# Minibinder mutations at a helical patch of a Deinococcus N-acetyltransferase

A histidine set among prolines and leucines marks a helical patch on the surface of this N-acetyltransferase from Deinococcus. The wider site takes in a second helix, several strands and a loop rich in aspartate. The starting design was a helical minibinder of 70 residues.

Target sequence: MLTFHTARLRLPELTPDLMQARLNLAPDASGFTHTLHLDGHDHLIGVPATWPGDALPLLPHLLAAGGPSGQFVLVRRQDRLAIGLMGQKGDPDGQGDLEIGYGLNPDARGEGYATEALRALLPHWHDLPGVRRVTAFTAPHNPASARVLQKAGFTHIGQADDPDGDDGPLLWWASR

Starting binder sequence: MRRYSVSELWRRYRRSRRLREELKRANAEALARLAERERGPLSPEEWRELGARLSEERIMPFLERLERER

A model of the two together, with the target as the first chain:
């Protein structure tokens, strides 16, 4: 299983076992503990009900697709708590663009964790077959996400129409 | 009839409020039906089957309707 490390984070790949455990969490539970198997060792983590936020509705579909999820759990080393999720949105497109996204639990925001994880994962994504550049999109009314990307070395390269949405065009970012 | 991939769902999910709401609604309805029939955790295989069924029966037809509206 693929895992990355930073000063404050462990970034294990999101597994089917963790996805199904989160999906089975009782609606009124505050969270659960989960065992990750990493290189023959067990690592106990805490998973709050706020994790994985807006990604939760996607979990059944990620499980149905099978194979590696392409997502990494942000586990804070200090308290072994799952505080977010970051990963690729499928394979690179016909131009070699690999889109990524992330989310943090509300109480973990504003501490530089997203930037720290993004810096650690960018080399991995750039080394994947077919990737010419890594991209992301942010809503214009979400300056915190733009700051995360800027700090990790992304540059604003344009706007993309959002034909399905009501909020207008998204800001388009690239690294490289 | 066109099938979508999980990659297409991921990319559109972040960009489409209507798709986000449909996914949430579809999931909530499926969970409500499970609660009515029996209570207990689903296995990874059972979640996989549920996800596949939701994709075919709810999400794919919804995406086709969105494409027609463009």
């Amino acid at each position: 299983m693929l895992t990355f490390h930073t000063a404050r984070l462990r970034l294990p790949e999101l597994t089917p076992d963790l996805m199904q455990a989160r999906l089975n969490l009782a609606p009124d539970a505050s969270g659960f503990t989960h065992t990750l198997h990493l290189d023959g060792h067990d690592h106990l983590i805490g998973v709050p009900a706020t994790w994985p936020g807006d990604a939760l509705p996607l979990l059944p579909h990620l499980l149905a697709a099978g194979g590696p999820s392409g997502q990494f759990v942000l586990v804070r080393r200090q308290d072994r708590l799952a505080i977010g999720l970051m990963g690729q949105k499928g394979d690179p497109d016909g131009q070699g663009d690999l889109e990524i996204g992330y989310g943090l639990n509300p109480d973990a925001r504003g501490e530089g964790y997203a930037t720290e994880a993004l810096r650690a994962l960018l080399p991995h994504w750039h080394d994947l077959p077919g990737v010419r550049r890594v991209t992301a999109f942010t809503a214009p009314h979400n300056p915190a996400s733009a700051r995360v990307l800027q700090k990790a070395g992304f540059t604003h390269i344009g706007q993309a129409d959002d034909p399905d949405g009501d909020d207008g065009p998204l800001l388009w970012w690239a690294s490289r | 009839m066109r099938r979508y991939s999980v990659s297409e769902l991921w990319r559109r999910y972040r960009r489409s409020r209507r798709l986000r709401e449909e996914l949430k609604r579809a999931n909530a309805e499926a969970l409500a039906r499970l609660a009515e029939r029996e209570r207990g955790p689903l296995s990874p295989e059972e979640w996989r089957e549920l996800g596949a069924r939701l994709s075919e029966e709810r999400i794919m037809p919804f995406l086709e309707r969105l494409e027609r509206e463009r």

All structures and binding effects here were predicted from computer models, and none was measured. Each design was made from, and compared with, the parent sequence, meaning the best one up to that point.

## P44L

The predicted effect of P44L on binding, judged against the starting sequence, was a large improvement. Pro44, at the beginning of the binder's third helix, had touched only the target's Gln20. Leucine kept that contact and also reached Pro16 and Leu63, while the backbone of binder Leu42 gained a hydrogen bond to target Gln20. The longer nonpolar side chain probably filled a hydrophobic space that the compact proline ring could not span. P44L was carried forward.

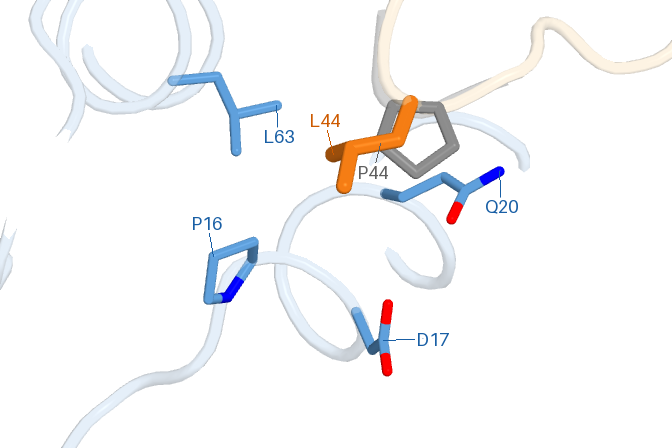
P44L near target Pro16, Asp17, Gln20 and Leu63, with the old side chain in gray, the new one in orange and target residues in blue. Dashes in these pictures mark polar contacts in a single prediction; the description keeps to bonds found in a majority of the models.

## P41T and S55Q

With P41T and S55Q, the binder was expected to bind less tightly than the parent sequence. In the loop before the third helix, threonine rested against target Asn24 as proline had. Within that helix, Gln55 packed against target His61, which serine had only grazed. These contacts did not explain the decline. Losing proline's rigidity may have mattered, but the mutations were not tested separately, and neither was kept.

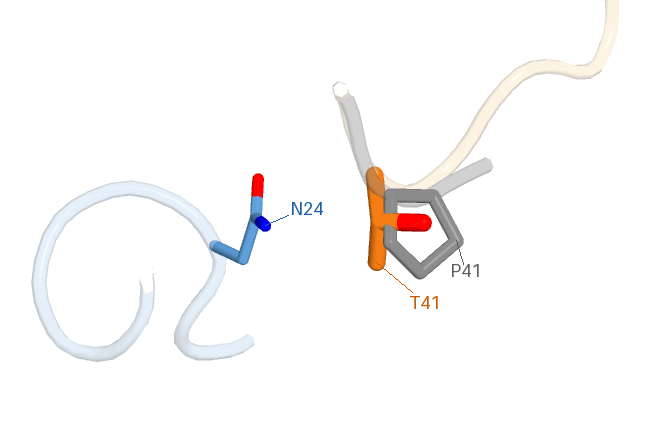
P41T beside target Asn24.

## Y4F and F62V

Judged against the parent sequence, Y4F with F62V conferred improved binding in the model. Tyr4, just ahead of the binder's first helix, had made no lasting contact, whereas phenylalanine lay against target His61. Position 62, in the third helix, had no stable contact with either side chain. Binder Ser55 also gained a hydrogen bond to His61.

An aromatic ring is a plausible partner for histidine, but F62V could have contributed by changing the binder's own packing, so the credit could not be divided. Both mutations entered the parent sequence.

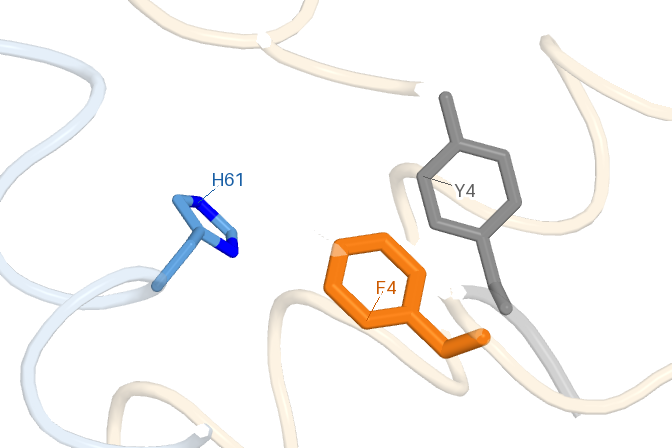
Y4F beside target His61.

## L9H

The computed effect of L9H was a large reduction in binding. Leu9, in the binder's first helix, had packed against target Leu58 and His61, and histidine held on to neither. Binder Phe4 and Val6 also lost their contacts with His61. A flat, polar ring seemed a poor substitute for leucine on this largely nonpolar surface, and Leu9 stayed.

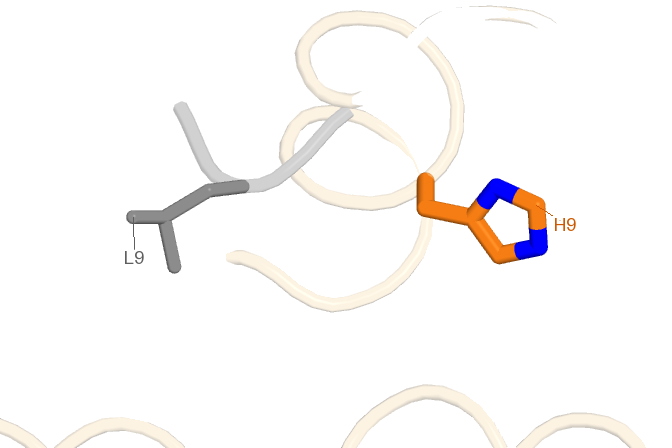
L9H, with the old binder laid onto the new pose and no target residue close enough to be drawn.

## G51A

Following G51A, the binder was predicted to bind far less tightly. Gly51, in the third helix, had just skimmed target Pro60, His61 and Ala64. The added methyl group packed against Pro60 and His61, but binder Leu44 lost target Pro16 and Gln20, and binder Arg48 lost its packing on Leu63. Although alanine usually suits a helix better than glycine, here it may have displaced that helix from the target. The mutation was discarded.

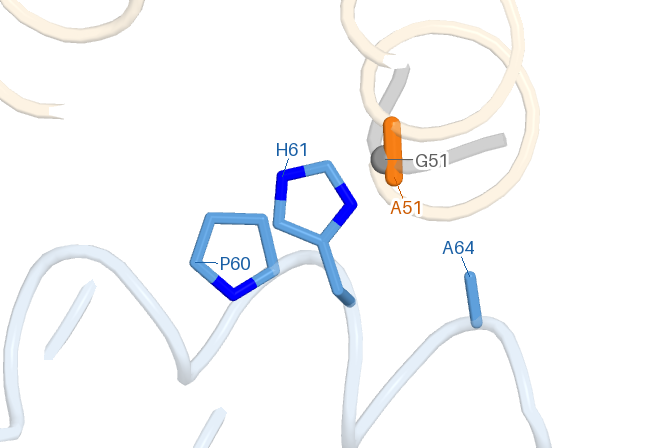
G51A facing target Pro60, His61 and Ala64.

## R15L

Relative to the parent sequence, R15L conferred greatly diminished predicted binding. Arg15, at the end of the binder's first helix, had formed a salt bridge with target Glu99, packed against Phe137, Asp162 and Leu170, and made a backbone hydrogen bond to Gly165. Leucine touched only Pro163.

Arginine offers a long aliphatic stem and a positive tip, which likely suited this mixture of nonpolar and acidic residues. Leucine had neither the reach nor the charge, and Arg15 was retained.

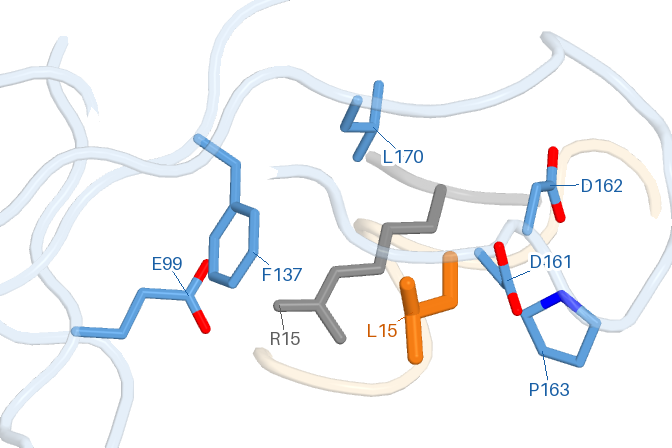
R15L among target Glu99, Phe137, Asp162, Pro163 and Leu170.

## R18H

The modelled effect of R18H on binding was essentially neutral. Neither arginine nor histidine at this position in the binder's second helix made a persistent contact with the target. Lying near the acidic loop was apparently not enough to make a positive charge useful. The parent sequence was unchanged.

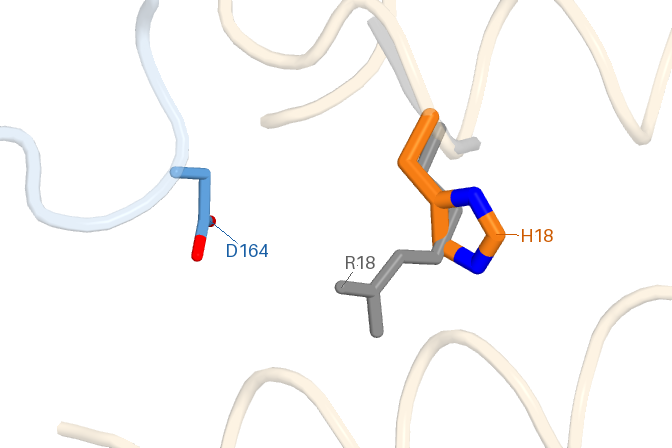
R18H near target Asp164.

## L9Y and R48E

A binder carrying L9Y and R48E was expected to bind much less tightly. Tyr9 only brushed target Leu58 and no longer met His61, and binder Trp10 lost target Leu62 and Gln71. In the third helix, Arg48 had packed against target Leu63 and Ala64 and hydrogen-bonded to the Leu63 backbone. Glutamate kept only the packing on Leu63.

Tyrosine may have fitted the leucine's place badly, and a carboxylate cannot donate a hydrogen bond to a backbone carbonyl. Either mutation could have caused the loss, and both were dropped.

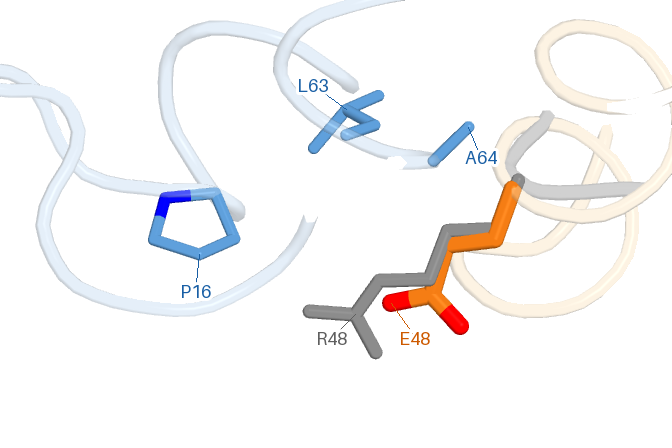
R48E near target Pro16, Leu63 and Ala64.

## G51S

In the prediction, G51S conferred much weaker binding than the parent sequence had. Where glycine had made only glancing contact, serine packed against target Pro60 and hydrogen-bonded to its backbone. Meanwhile binder Trp47 lost Pro60, and binder Phe4 and Val6 lost His61. As with alanine, a local gain seemed to come at the expense of the surrounding fit, so Gly51 remained.

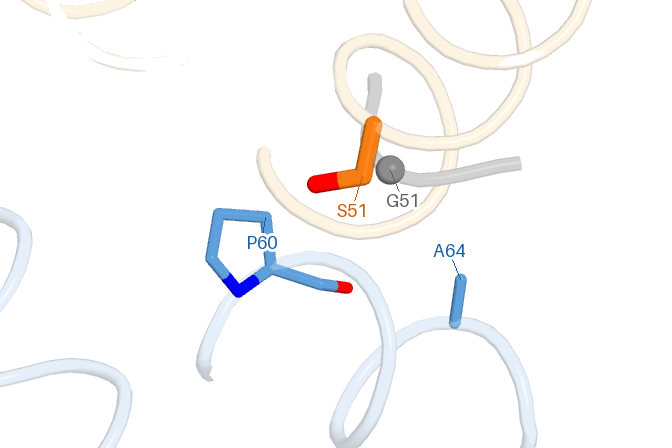
G51S facing target Pro60 and Ala64.

## L9V

The predicted effect of L9V was a large reduction in binding. Valine kept neither of leucine's contacts with target Leu58 and His61. Since valine is also nonpolar, hydrophobicity alone did not appear to be enough. It is shorter and less suited to a helix, and together with the histidine and tyrosine designs it suggested that this position needed leucine's particular reach and shape. L9V was not kept.

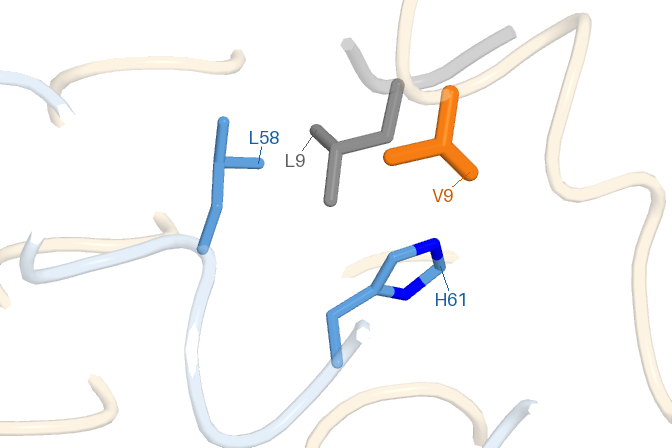
L9V near target Leu58 and His61.

## L23I

Following L23I, the binder was expected to bind about as tightly as the parent sequence. The binder's Leu23, in its second helix, had packed against target Pro57 and His61, and isoleucine kept only Pro57. Binder Ile59 picked up His61 while Phe4 and Val6 lost it. Contacts around this histidine could evidently be exchanged at little predicted cost, which cautioned against blaming other declines on the Phe4 and Val6 losses alone. The parent sequence kept its leucine.

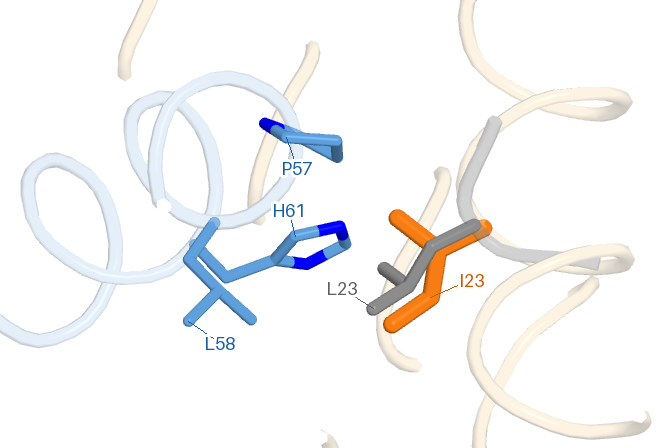
L23I near target Pro57, Leu58 and His61.

## S43N

Judged against the parent sequence, S43N conferred no appreciable change in computed binding. Serine and asparagine, in the loop leading into the binder's third helix, each made only marginal contact with target Gln20. Exchanging one small polar residue for another at the rim probably left the interface much as it was. The mutation was not carried forward.

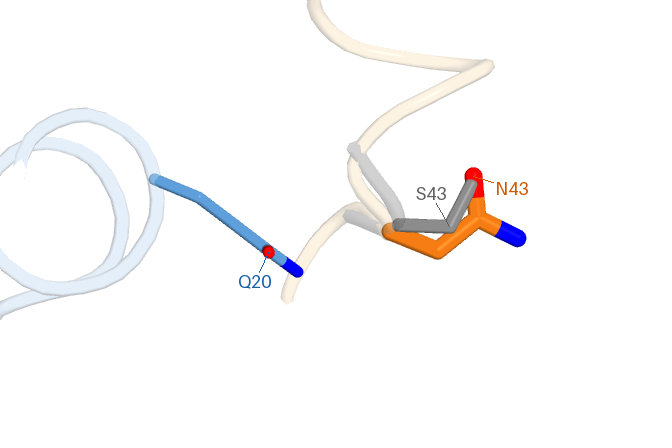
S43N near target Gln20.

## W10V and I59L

The modelled effect of W10V with I59L was a reduction in binding. Trp10, in the binder's first helix, had spanned target Leu58, Leu62, Gln71 and Lys89, whereas valine reached only Lys89. In the third helix, Leu59 packed against target His61, which isoleucine had scarcely met. Losing the broad indole surface was the likelier cause, though the paired design could not establish that. Neither mutation was retained.

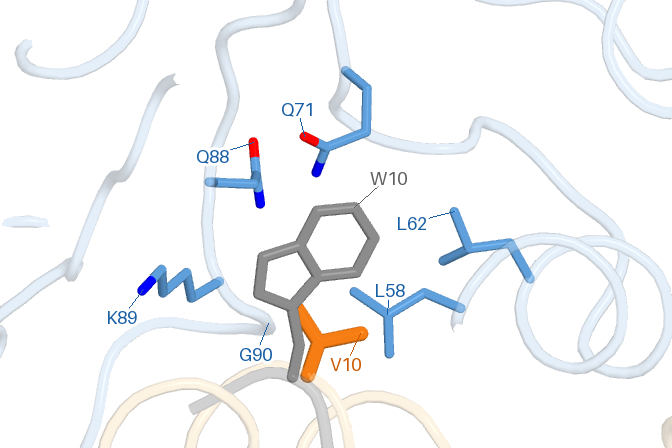
W10V among target Leu58, Leu62, Gln71 and Lys89.

## G51T

With G51T, the binder was predicted to bind less tightly. Threonine packed against target Pro60 and His61, but binder Leu44 again lost Pro16 and Gln20, and binder Asn27 lost its hydrogen bond to the Pro57 backbone.

The penalty was milder than for alanine or serine, so it did not simply grow with side-chain size. New salt bridges from binder Arg17 and Arg20 to target Asp167 may have offset part of it. Every replacement tried appeared to disturb neighboring contacts, and glycine was kept.

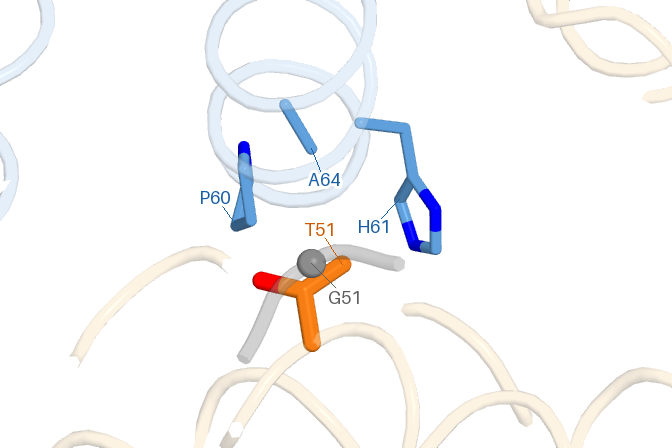
G51T facing target Pro60, His61 and Ala64.

## N27F

Judged against the parent sequence, N27F conferred greatly improved predicted binding. Asn27, in the binder's second helix, had hydrogen-bonded to the backbone of target Pro57. Phenylalanine gave up that bond and packed against the target's Leu23, Leu56, Pro57 and Pro60. Elsewhere, binder Trp10 reached target Leu85 and binder Arg14 formed a salt bridge with Asp54, although binder Lys24 lost Pro57.

Covering this cluster of leucines and prolines with an aromatic ring was probably worth more than the hydrogen bond it replaced. N27F joined the parent sequence.

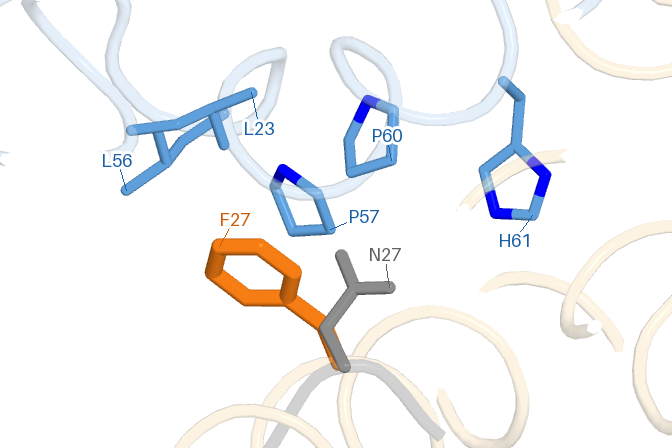
N27F against target Leu23, Leu56, Pro57 and Pro60.

## F27V

The computed effect of F27V, relative to the new parent sequence, was a large reduction in binding. Valine still touched target Pro57 and Pro60 but no longer reached the target's Leu23 and Leu56. This supported the inference that the cluster rewarded a side chain large enough to meet its leucines as well as its prolines. Phe27 stayed.

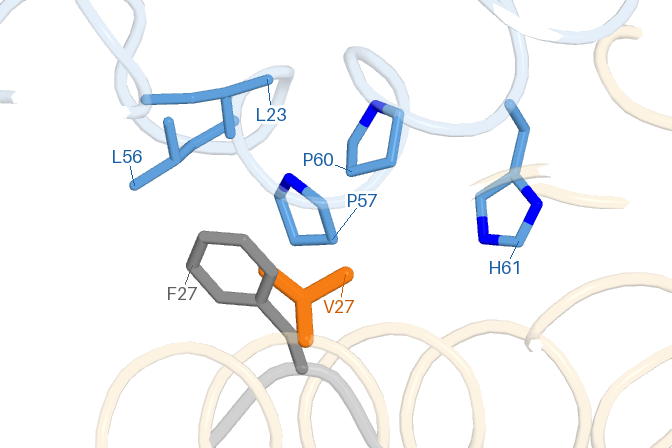
F27V against target Leu23, Leu56, Pro57 and Pro60.

## The resulting design and what the target favored

The best design carried Y4F, N27F, P44L and F62V. It was predicted to bind far better than the starting sequence, and its interface was modelled with confidence.

Final binder sequence: MRRFSVSELWRRYRRSRRLREELKRAFAEALARLAERERGPLSLEEWRELGARLSEERIMPVLERLERER

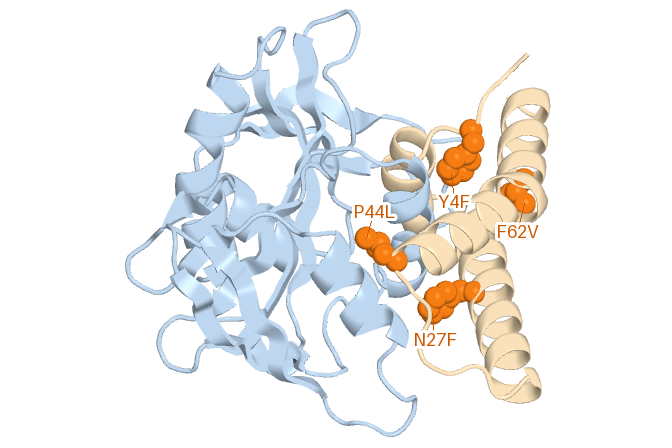
The whole final complex, with the target in pale blue, the binder in pale orange and the side chains that differ from the start as orange spheres.

The predictions favored well-fitted nonpolar side chains along the target's helices. The clearest cases were phenylalanine at binder position 27, over the target's Leu23, Leu56, Pro57 and Pro60; leucine at 44, against Pro16, Gln20 and Leu63; and leucine at 9, against Leu58 and His61. Binder Phe4, Trp10 and Arg48 also belonged to the favored interface, though each was tested only alongside another mutation. On the acidic side of the site, the predictions favored arginine at binder position 15, which paired with target Glu99 and Asp162 in the final model.

They disfavored shortening the side chains at binder positions 9 and 27, placing a polar ring at 9, and replacing Arg15 with leucine. They also favored leaving glycine at 51, opposite target Pro60, where each side chain tried added contact yet weakened predicted binding. Binder positions 18, 23 and 43 tolerated the substitutions tested but gained nothing from them.